Researcher: The target is an acetyltransferase from Fructobacillus: MTITAKPGFFYYEQDGEKMGEVSYLTEDHGQVFTLYHTYVDPSLRGQNIAKNLVDAVVEKARNENKKVRPACRYAAVLFRRFPDDYADVALPAAEGHNKDSSAT

The starting antibody Fv, numbered sequentially along its heavy (HC) and light (LC) chains, is: VH: EVQLLESGGGLVQPGGSLRLSCAASGFTFRKYTMSWVRQAPGKGLEWVSSILAYTDGTYYADSVKGRFTISRDNSKNTLYLQMNSLRAEDTAVYYCARAADLSFSIRNAFGVWGQGTTVTVSS VL: QAVLTQPASLSASPGASASLTCTLRSGIIVGDEWIYWYQQKPGSPPQYLLRYYDDSYKQQGSGVPSRFSGSKDASANAGILLISGLQSEDEADYYCMIFQVYSAVFGGGTKLTVL

The predicted pose of the binder on its target:
Amino acid sequence: MTITAKPGFFYYEQDGEKMGEVSYLTEDHGQVFTLYHTYVDPSLRGQNIAKNLVDAVVEKARNENKKVRPACRYAAVLFRRFPDDYADVALPAAEGHNKDSSAT
Amino acid sequence: EVQLLESGGGLVQPGGSLRLSCAASGFTFRKYTMSWVRQAPGKGLEWVSSILAYTDGTYYADSVKGRFTISRDNSKNTLYLQMNSLRAEDTAVYYCARAADLSFSIRNAFGVWGQGTTVTVSS
Amino acid sequence: QAVLTQPASLSASPGASASLTCTLRSGIIVGDEWIYWYQQKPGSPPQYLLRYYDDSYKQQGSGVPSRFSGSKDASANAGILLISGLQSEDEADYYCMIFQVYSAVFGGGTKLTVL
């Protein structure tokens, strides 16, 4: 089971099928990763796949001396639940953007 | 083989409503993020709205937020755009677009486009 | 201060190359962006051409000839669409696009005339 990277994305694939994804954008003159979407297929619940995908973005930010803004609900909850684990990278969630689709 | 066919455009007065439809074929509809992109006469392209594959999460341009509602019916392979409180600046050709590949976010190319349906908002 | 700026028009001769620029506003670094390109011929819907991040991460649209390619000019903070071996059917409007957090943003478009 492998996490694949492309610029702005980390994917979880199983048997050639994309089963999970985290998406981020670079903001603030290259200093911030805004993590704005996390999706994992419901069949993979309880396997920490969503956390592993978010942690991949966090590790990339650490390696590049950047911060992470948790702009999706999953990441925001994760950073609140484990503040010591993410203290070195965590920024407050953004406001005033088109947020999660459920806000419409 | 992939086809998108928009319908439901027409002439409407300011403050009126229209519902656009986009009939999709040649691909597994529910797996793709779908979008509406519009083009005012003689103007460039403007993204309007997207609805995600699987989760049906929706996103809107600021210019239409609160007035337009994107939806989909996966059993009918049809994308919809309900447009309320129409304004003169909403006059445009409205294109239905499918993501270029499978994606769980809006961040994907508009890979396949329909022919468009024209909405004219005029007194 | 438009997010993306494209020249309104460009002319080039058949058989030559055209270089279409898409300049990002200050605060957005071209090296961190996927740049998407679309072609629209008169009276037709747009068509997806390609997307470009760098030479390791790029995608040609289905059926798009290899004479269309993407690149970047970091010093100009710009994405580039290169069309080599220009043909008369390349006369069209060309739009660049990027994503912001929850939105897509197009440039104003460049009208390419092949003379």

Modeller: Every structure here is a computed model of the complex, so the binding outcomes are predictions, not measurements.

Researcher: I only have budget for variants that improve binding. Does HC F104L qualify?

Modeller: It doesn't; predicted binding falls sharply. In CDR-H3, Phe104 lies against target Lys18, Gly20, Glu21 and Tyr39, while its backbone hydrogen-bonds to target Glu21 and His37. With leucine, no reliable binding arrangement emerges, suggesting that the broad ring anchors this loop. The starting design remains the reference.

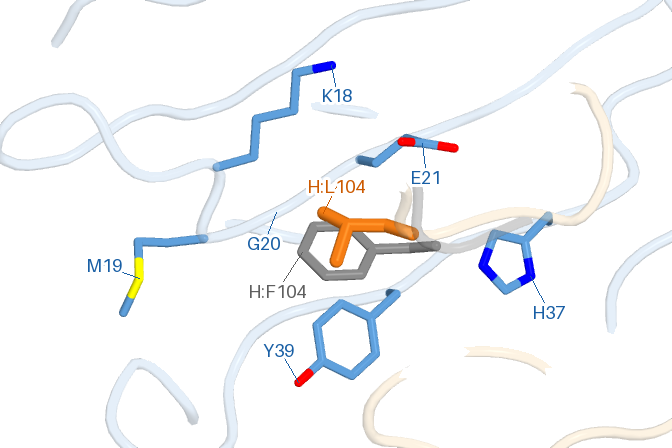
HC F104L near target Lys18, Gly20, Glu21 and Tyr39, with the old side chain gray, the new one orange and target residues blue. Throughout, dashed lines are the polar contacts of just the one model drawn; a bond that most other predictions lack is treated as absent in the text.

Researcher: For LC E33R, in which direction does binding move, if at all?

Modeller: Upward: predicted binding improves. Glu33 in CDR-L1 only grazes target Thr26, whereas arginine hydrogen-bonds to that residue's backbone and rests against target Leu25. Its reach and hydrogen-bond donors probably help. Elsewhere, HC Arg107 gains a hydrogen bond to target Tyr36, and HC Leu102 loses one to target Lys18. This variant becomes the reference.

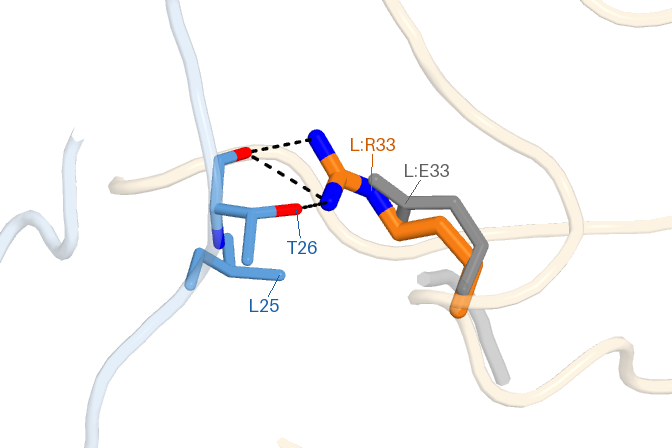
LC E33R beside target Leu25 and Thr26.

Researcher: By your best estimate, does LC G27Y with LC Y53M strengthen, weaken or preserve binding?

Modeller: It weakens it, by this prediction. In CDR-L1, Tyr27 keeps glycine's backbone hydrogen bond with target His29, adds contact with target Glu27 and Asp28, and bonds to the latter's backbone. In CDR-L2, Met53 touches target Pro7 as tyrosine does. LC Arg33 loses contact with target Leu25, but neither mutation can be blamed alone.

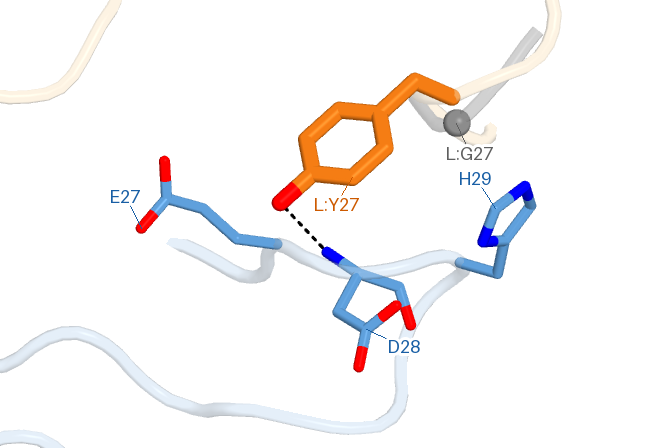
LC G27Y beside target Glu27, Asp28 and His29.

Researcher: Say we engineer in HC G57E and LC I29R. Gain, loss, or no real change?

Modeller: A predicted gain. Gly57 in CDR-H2 has no steady partner, while glutamate hydrogen-bonds to target His37 and forms a salt bridge with target Lys99. In CDR-L1, Arg29 keeps isoleucine's contact with target His29, bonds to its backbone and reaches target Gly30. HC Leu52 also meets target His37, though HC Arg107 leaves target Leu25. Either mutation could be responsible, and both enter the reference.

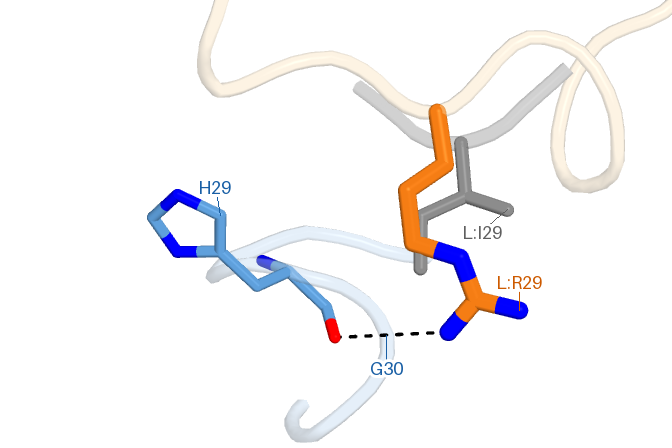
LC I29R beside target His29 and Gly30.

Researcher: Does LC V101K do anything to binding at all?

Modeller: Yes, it weakens it in the model. Val101 in CDR-L3 sits against target Leu25, Tyr36 and His97, and lysine loses the histidine contact. A compact, nonpolar side chain probably suits this largely hydrophobic patch better than a long, charged one.

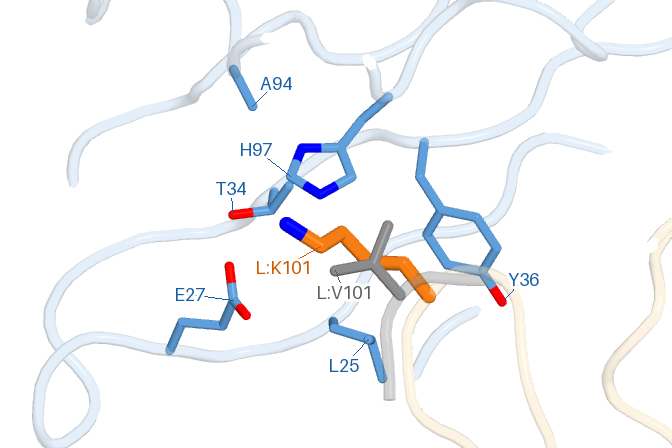
LC V101K among target Leu25, Thr34, Tyr36 and His97.

Researcher: What does HC R107H do to binding?

Modeller: It greatly strengthens predicted binding. In the reference, Arg107 of CDR-H3 leans on target Phe9. Histidine instead nestles against target Leu25 and Tyr36 and hydrogen-bonds to the tyrosine. HC Ser105 also trades contact with target His37 for contact and a hydrogen bond with that tyrosine. A compact polar ring seems to fit well here, and this variant is the new reference.

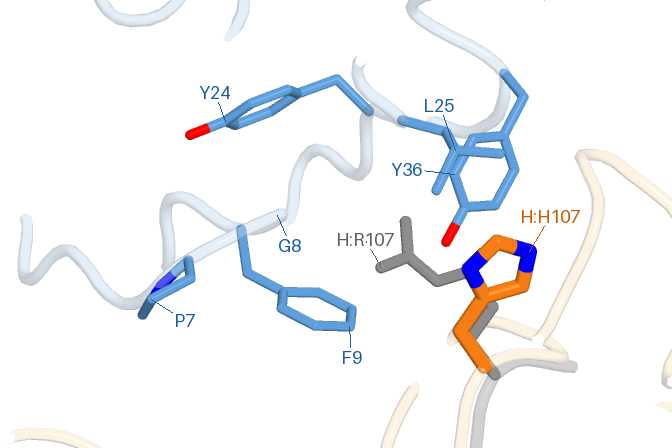
HC R107H near target Phe9, Leu25 and Tyr36.

Researcher: Does LC R33Y qualify for my budget?

Modeller: It doesn't; computed binding goes down. Tyrosine keeps the contact with target Leu25 but gives up arginine's hydrogen bond to the backbone of target Thr26, which suggests that bond matters. HC His107 also loses touch with target Leu25.

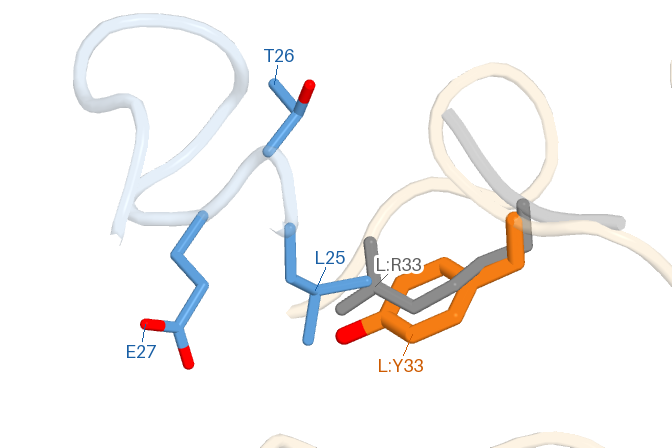
LC R33Y beside target Leu25, Thr26 and Glu27.

Researcher: For HC E57Y with LC Y102V, what is the direction of any change?

Modeller: Downward: predicted binding deteriorates. HC Tyr57 touches target Asp100 but forfeits glutamate's bonds to target His37 and Lys99. In CDR-L3, Tyr102 spans target Tyr36, His97, Asn98 and Lys99 and bonds to the backbone of target Ala71, whereas the smaller valine only brushes target Asn98. Either loss could account for the decline.

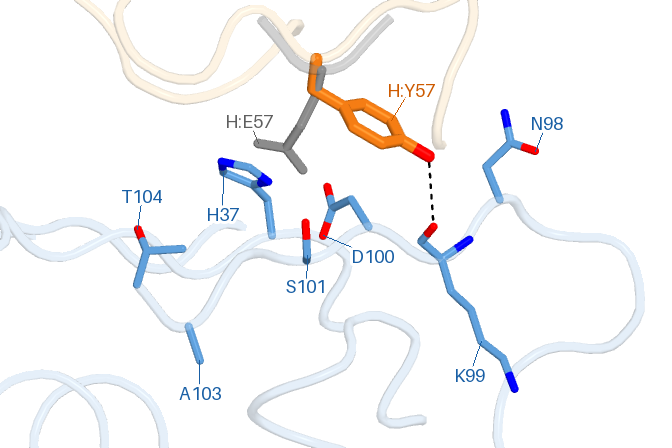
HC E57Y near target His37, Lys99 and Asp100.

Researcher: Would you estimate that LC R33F with LC Q100Y strengthens, weakens or preserves binding?

Modeller: It weakens it severely, by this prediction. In CDR-L3, Tyr100 turns glutamine's faint contact with target Leu25 into real packing and hydrogen-bonds to target Glu27. LC Phe33 still meets target Leu25, but its ring cannot replace arginine's bond to target Thr26. HC Ser105, HC His107 and LC Arg29 also lose interactions, so the cost may be spread across the interface.

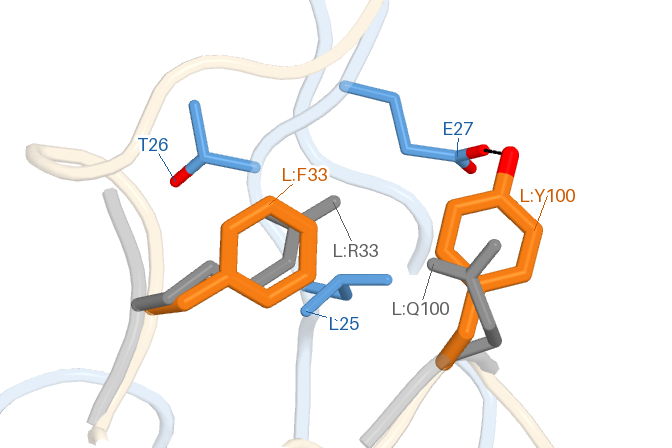
LC R33F and LC Q100Y beside target Leu25, Thr26 and Glu27.

Researcher: Say we introduce LC G27A. Gain, loss, or no real change?

Modeller: No real change is predicted. Glycine and alanine both merely skim target His29, so the added methyl group appears to have little to do. The reference keeps glycine.

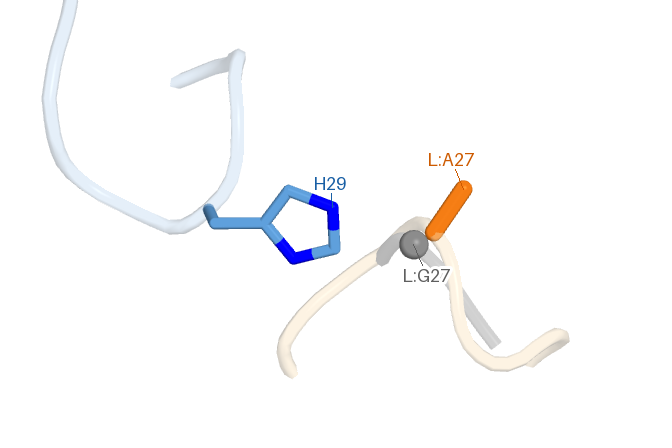
LC G27A beside target His29.

Researcher: Does HC T58S affect binding at all?

Modeller: Not really, it's neutral in the model. Thr58 in CDR-H2 grazes target Asp100 and Ser101, and serine is similarly marginal beside target Asp100 and Ser102. LC Val101 loses contact with target His97 at no evident cost. Threonine stays.

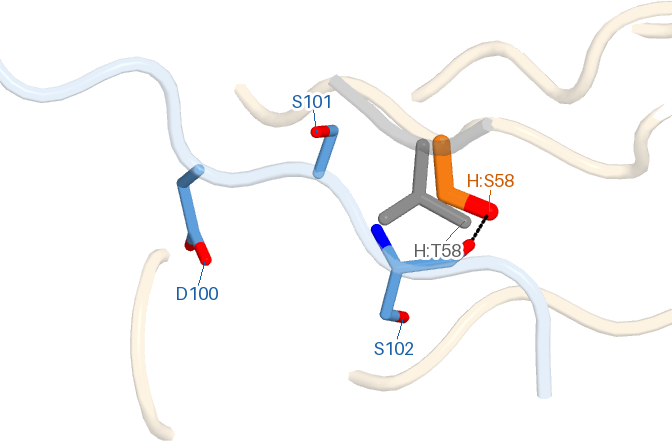
HC T58S near target Asp100, Ser101 and Ser102.

Researcher: What does LC Y53L do to binding?

Modeller: It weakens predicted binding. Leucine still touches target Pro7, but hydrogen bonds disappear between LC Trp34 and that proline's backbone, HC Leu102 and target Lys18, and HC Phe104 and target Glu21. Others form at LC Asp32 and LC Tyr102. Aromatic rings often sit well against proline, which may explain this result and would also fit the earlier variant carrying methionine here.

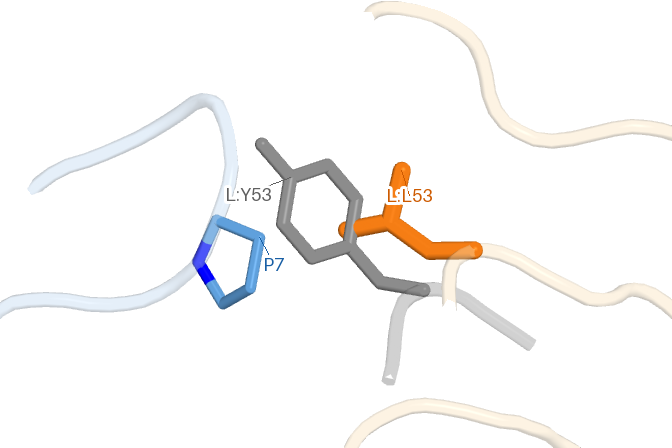
LC Y53L beside target Pro7.

Researcher: Does HC E57M with LC Y57R earn a place in my budget?

Modeller: It doesn't; predicted binding drops steeply. HC Met57 touches target His37 but lacks glutamate's hydrogen bond and salt bridge. In CDR-L2, Tyr57 covers target Lys6 and Pro7, while arginine keeps only the proline, perhaps disfavored by the lysine's like charge. LC Trp34 and LC Tyr53 also lose interactions with that proline. The two mutations' shares can't be separated.

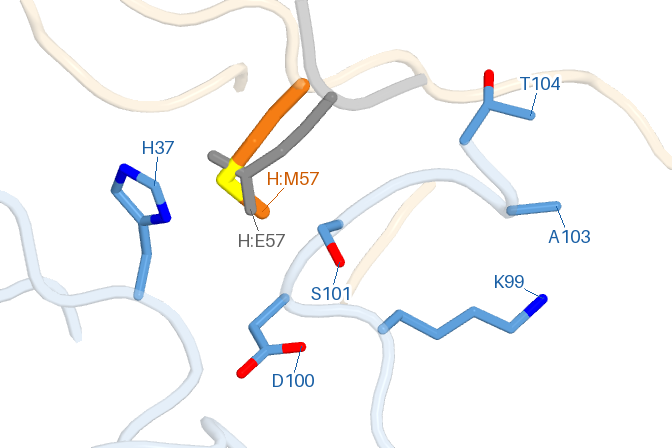
HC E57M near target His37, Lys99 and Asp100.

Researcher: Which way, if any, does binding move with HC L52E and HC H107M?

Modeller: Downward, in the model. In CDR-H2, Glu52 adds a hydrogen bond to leucine's contact with target His37, but HC Glu57 loses its own bond there. HC Met107 lies against target Gly8, Phe9 and Tyr36, giving up target Leu25, and neither it nor HC Ser105 hydrogen-bonds to the tyrosine. Those lost bonds are a plausible cause, though neither mutation is isolated.

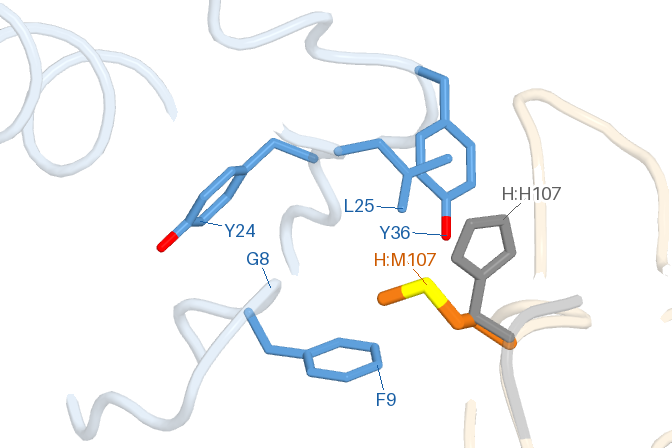
HC H107M near target Gly8, Phe9, Leu25 and Tyr36.

Researcher: What is your best estimate for LC R29W with LC W34K: stronger, weaker or preserved binding?

Modeller: Preserved, by this prediction. LC Trp29 touches target His29 but loses arginine's hydrogen bond and its contact with target Gly30. Also in CDR-L1, Lys34 keeps tryptophan's bond to the backbone of target Pro7 without the packing. LC Asp32 may compensate by bonding to the backbone of target His29 and Gly30. Neither mutation is carried forward.

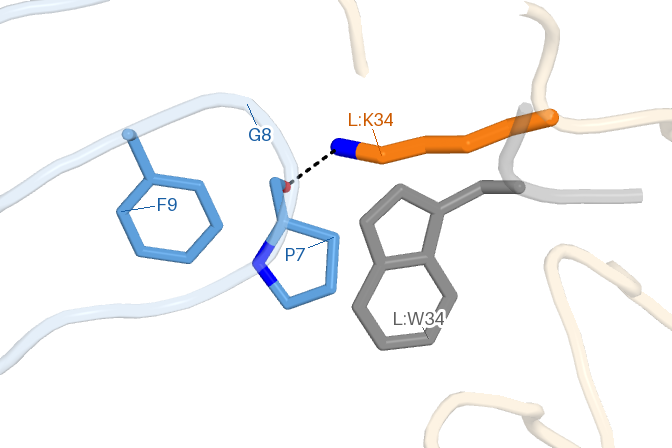
LC W34K beside target Pro7, Gly8 and Phe9.

Researcher: Say we combine HC S105R and LC D32R. Gain, loss, or no real change?

Modeller: A large predicted loss. In the reference, Ser105 of CDR-H3 touches and hydrogen-bonds to target Tyr36, and Asp32 of CDR-L1 rests on target Thr26. The variant cannot be placed reliably on the target, so there are no new contacts to interpret. Arginine's bulk or charge may be unwelcome at either site.

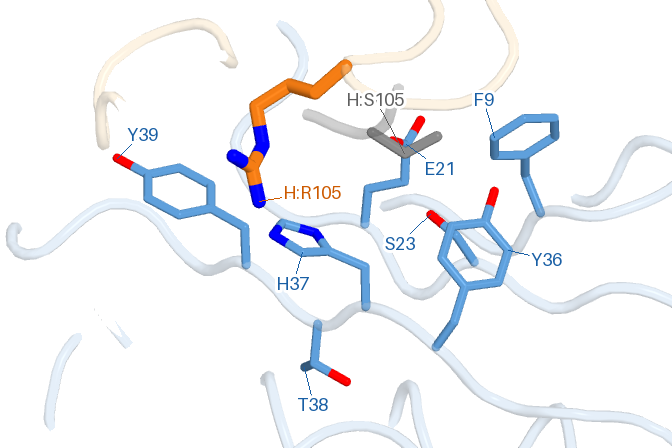
HC S105R, overlaid on the reference's pose, near target Glu21, Ser23, Tyr36 and His37.

Researcher: Does LC Q100L do anything to binding?

Modeller: Not really, it's predicted to be neutral. Glutamine and leucine each make only glancing contact with target Leu25, so the extra hydrophobicity apparently goes unused. The reference is unchanged.

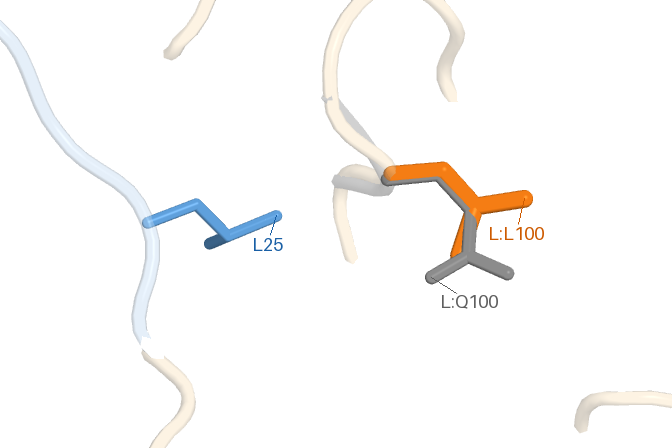
LC Q100L beside target Leu25.

Researcher: Which design comes out best overall?

Modeller: The one carrying HC G57E, HC R107H, LC I29R and LC E33R. Its predicted binding is far better than the starting design's, and its interface is modelled with confidence. Its sequence is: VH: EVQLLESGGGLVQPGGSLRLSCAASGFTFRKYTMSWVRQAPGKGLEWVSSILAYTDETYYADSVKGRFTISRDNSKNTLYLQMNSLRAEDTAVYYCARAADLSFSIHNAFGVWGQGTTVTVSS VL: QAVLTQPASLSASPGASASLTCTLRSGIRVGDRWIYWYQQKPGSPPQYLLRYYDDSYKQQGSGVPSRFSGSKDASANAGILLISGLQSEDEADYYCMIFQVYSAVFGGGTKLTVL

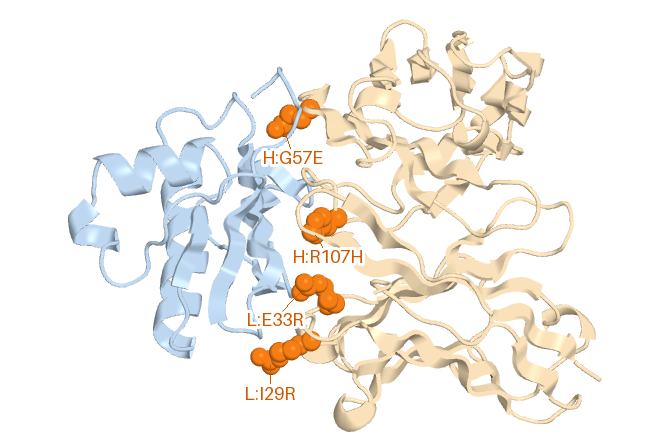
The whole final complex, with the target pale blue, the binder pale orange and the side chains that differ from the start as orange spheres.

Researcher: What does this target want from a binder?

Modeller: In the heavy chain, the predictions favor an aromatic Phe104 against target Lys18, Gly20, Glu21 and Tyr39, and a compact polar His107 that joins the small Ser105 in bonding to target Tyr36. They also favor an acidic HC Glu57 facing target His37 and Lys99, although the evidence for it and for HC Ser105 comes from paired mutations.

In the light chain, they favor a long hydrogen-bond donor, Arg33, for the backbone of target Thr26. LC Arg29 plays a similar role at target His29 but appears more replaceable. Aromatic LC Tyr53 and Tyr57 cover target Pro7, while nonpolar LC Val101 and the large LC Tyr102 meet target Tyr36 and His97.

The predictions argue against leucine at HC 104 or LC 53, lysine at LC 101 and aromatics at LC 33. Paired variants also caution against removing the LC 57 or LC 102 rings, or placing arginine at HC 105 and LC 32. Modest mutations at the fringe, such as LC G27A, HC T58S and LC Q100L, are expected to change little.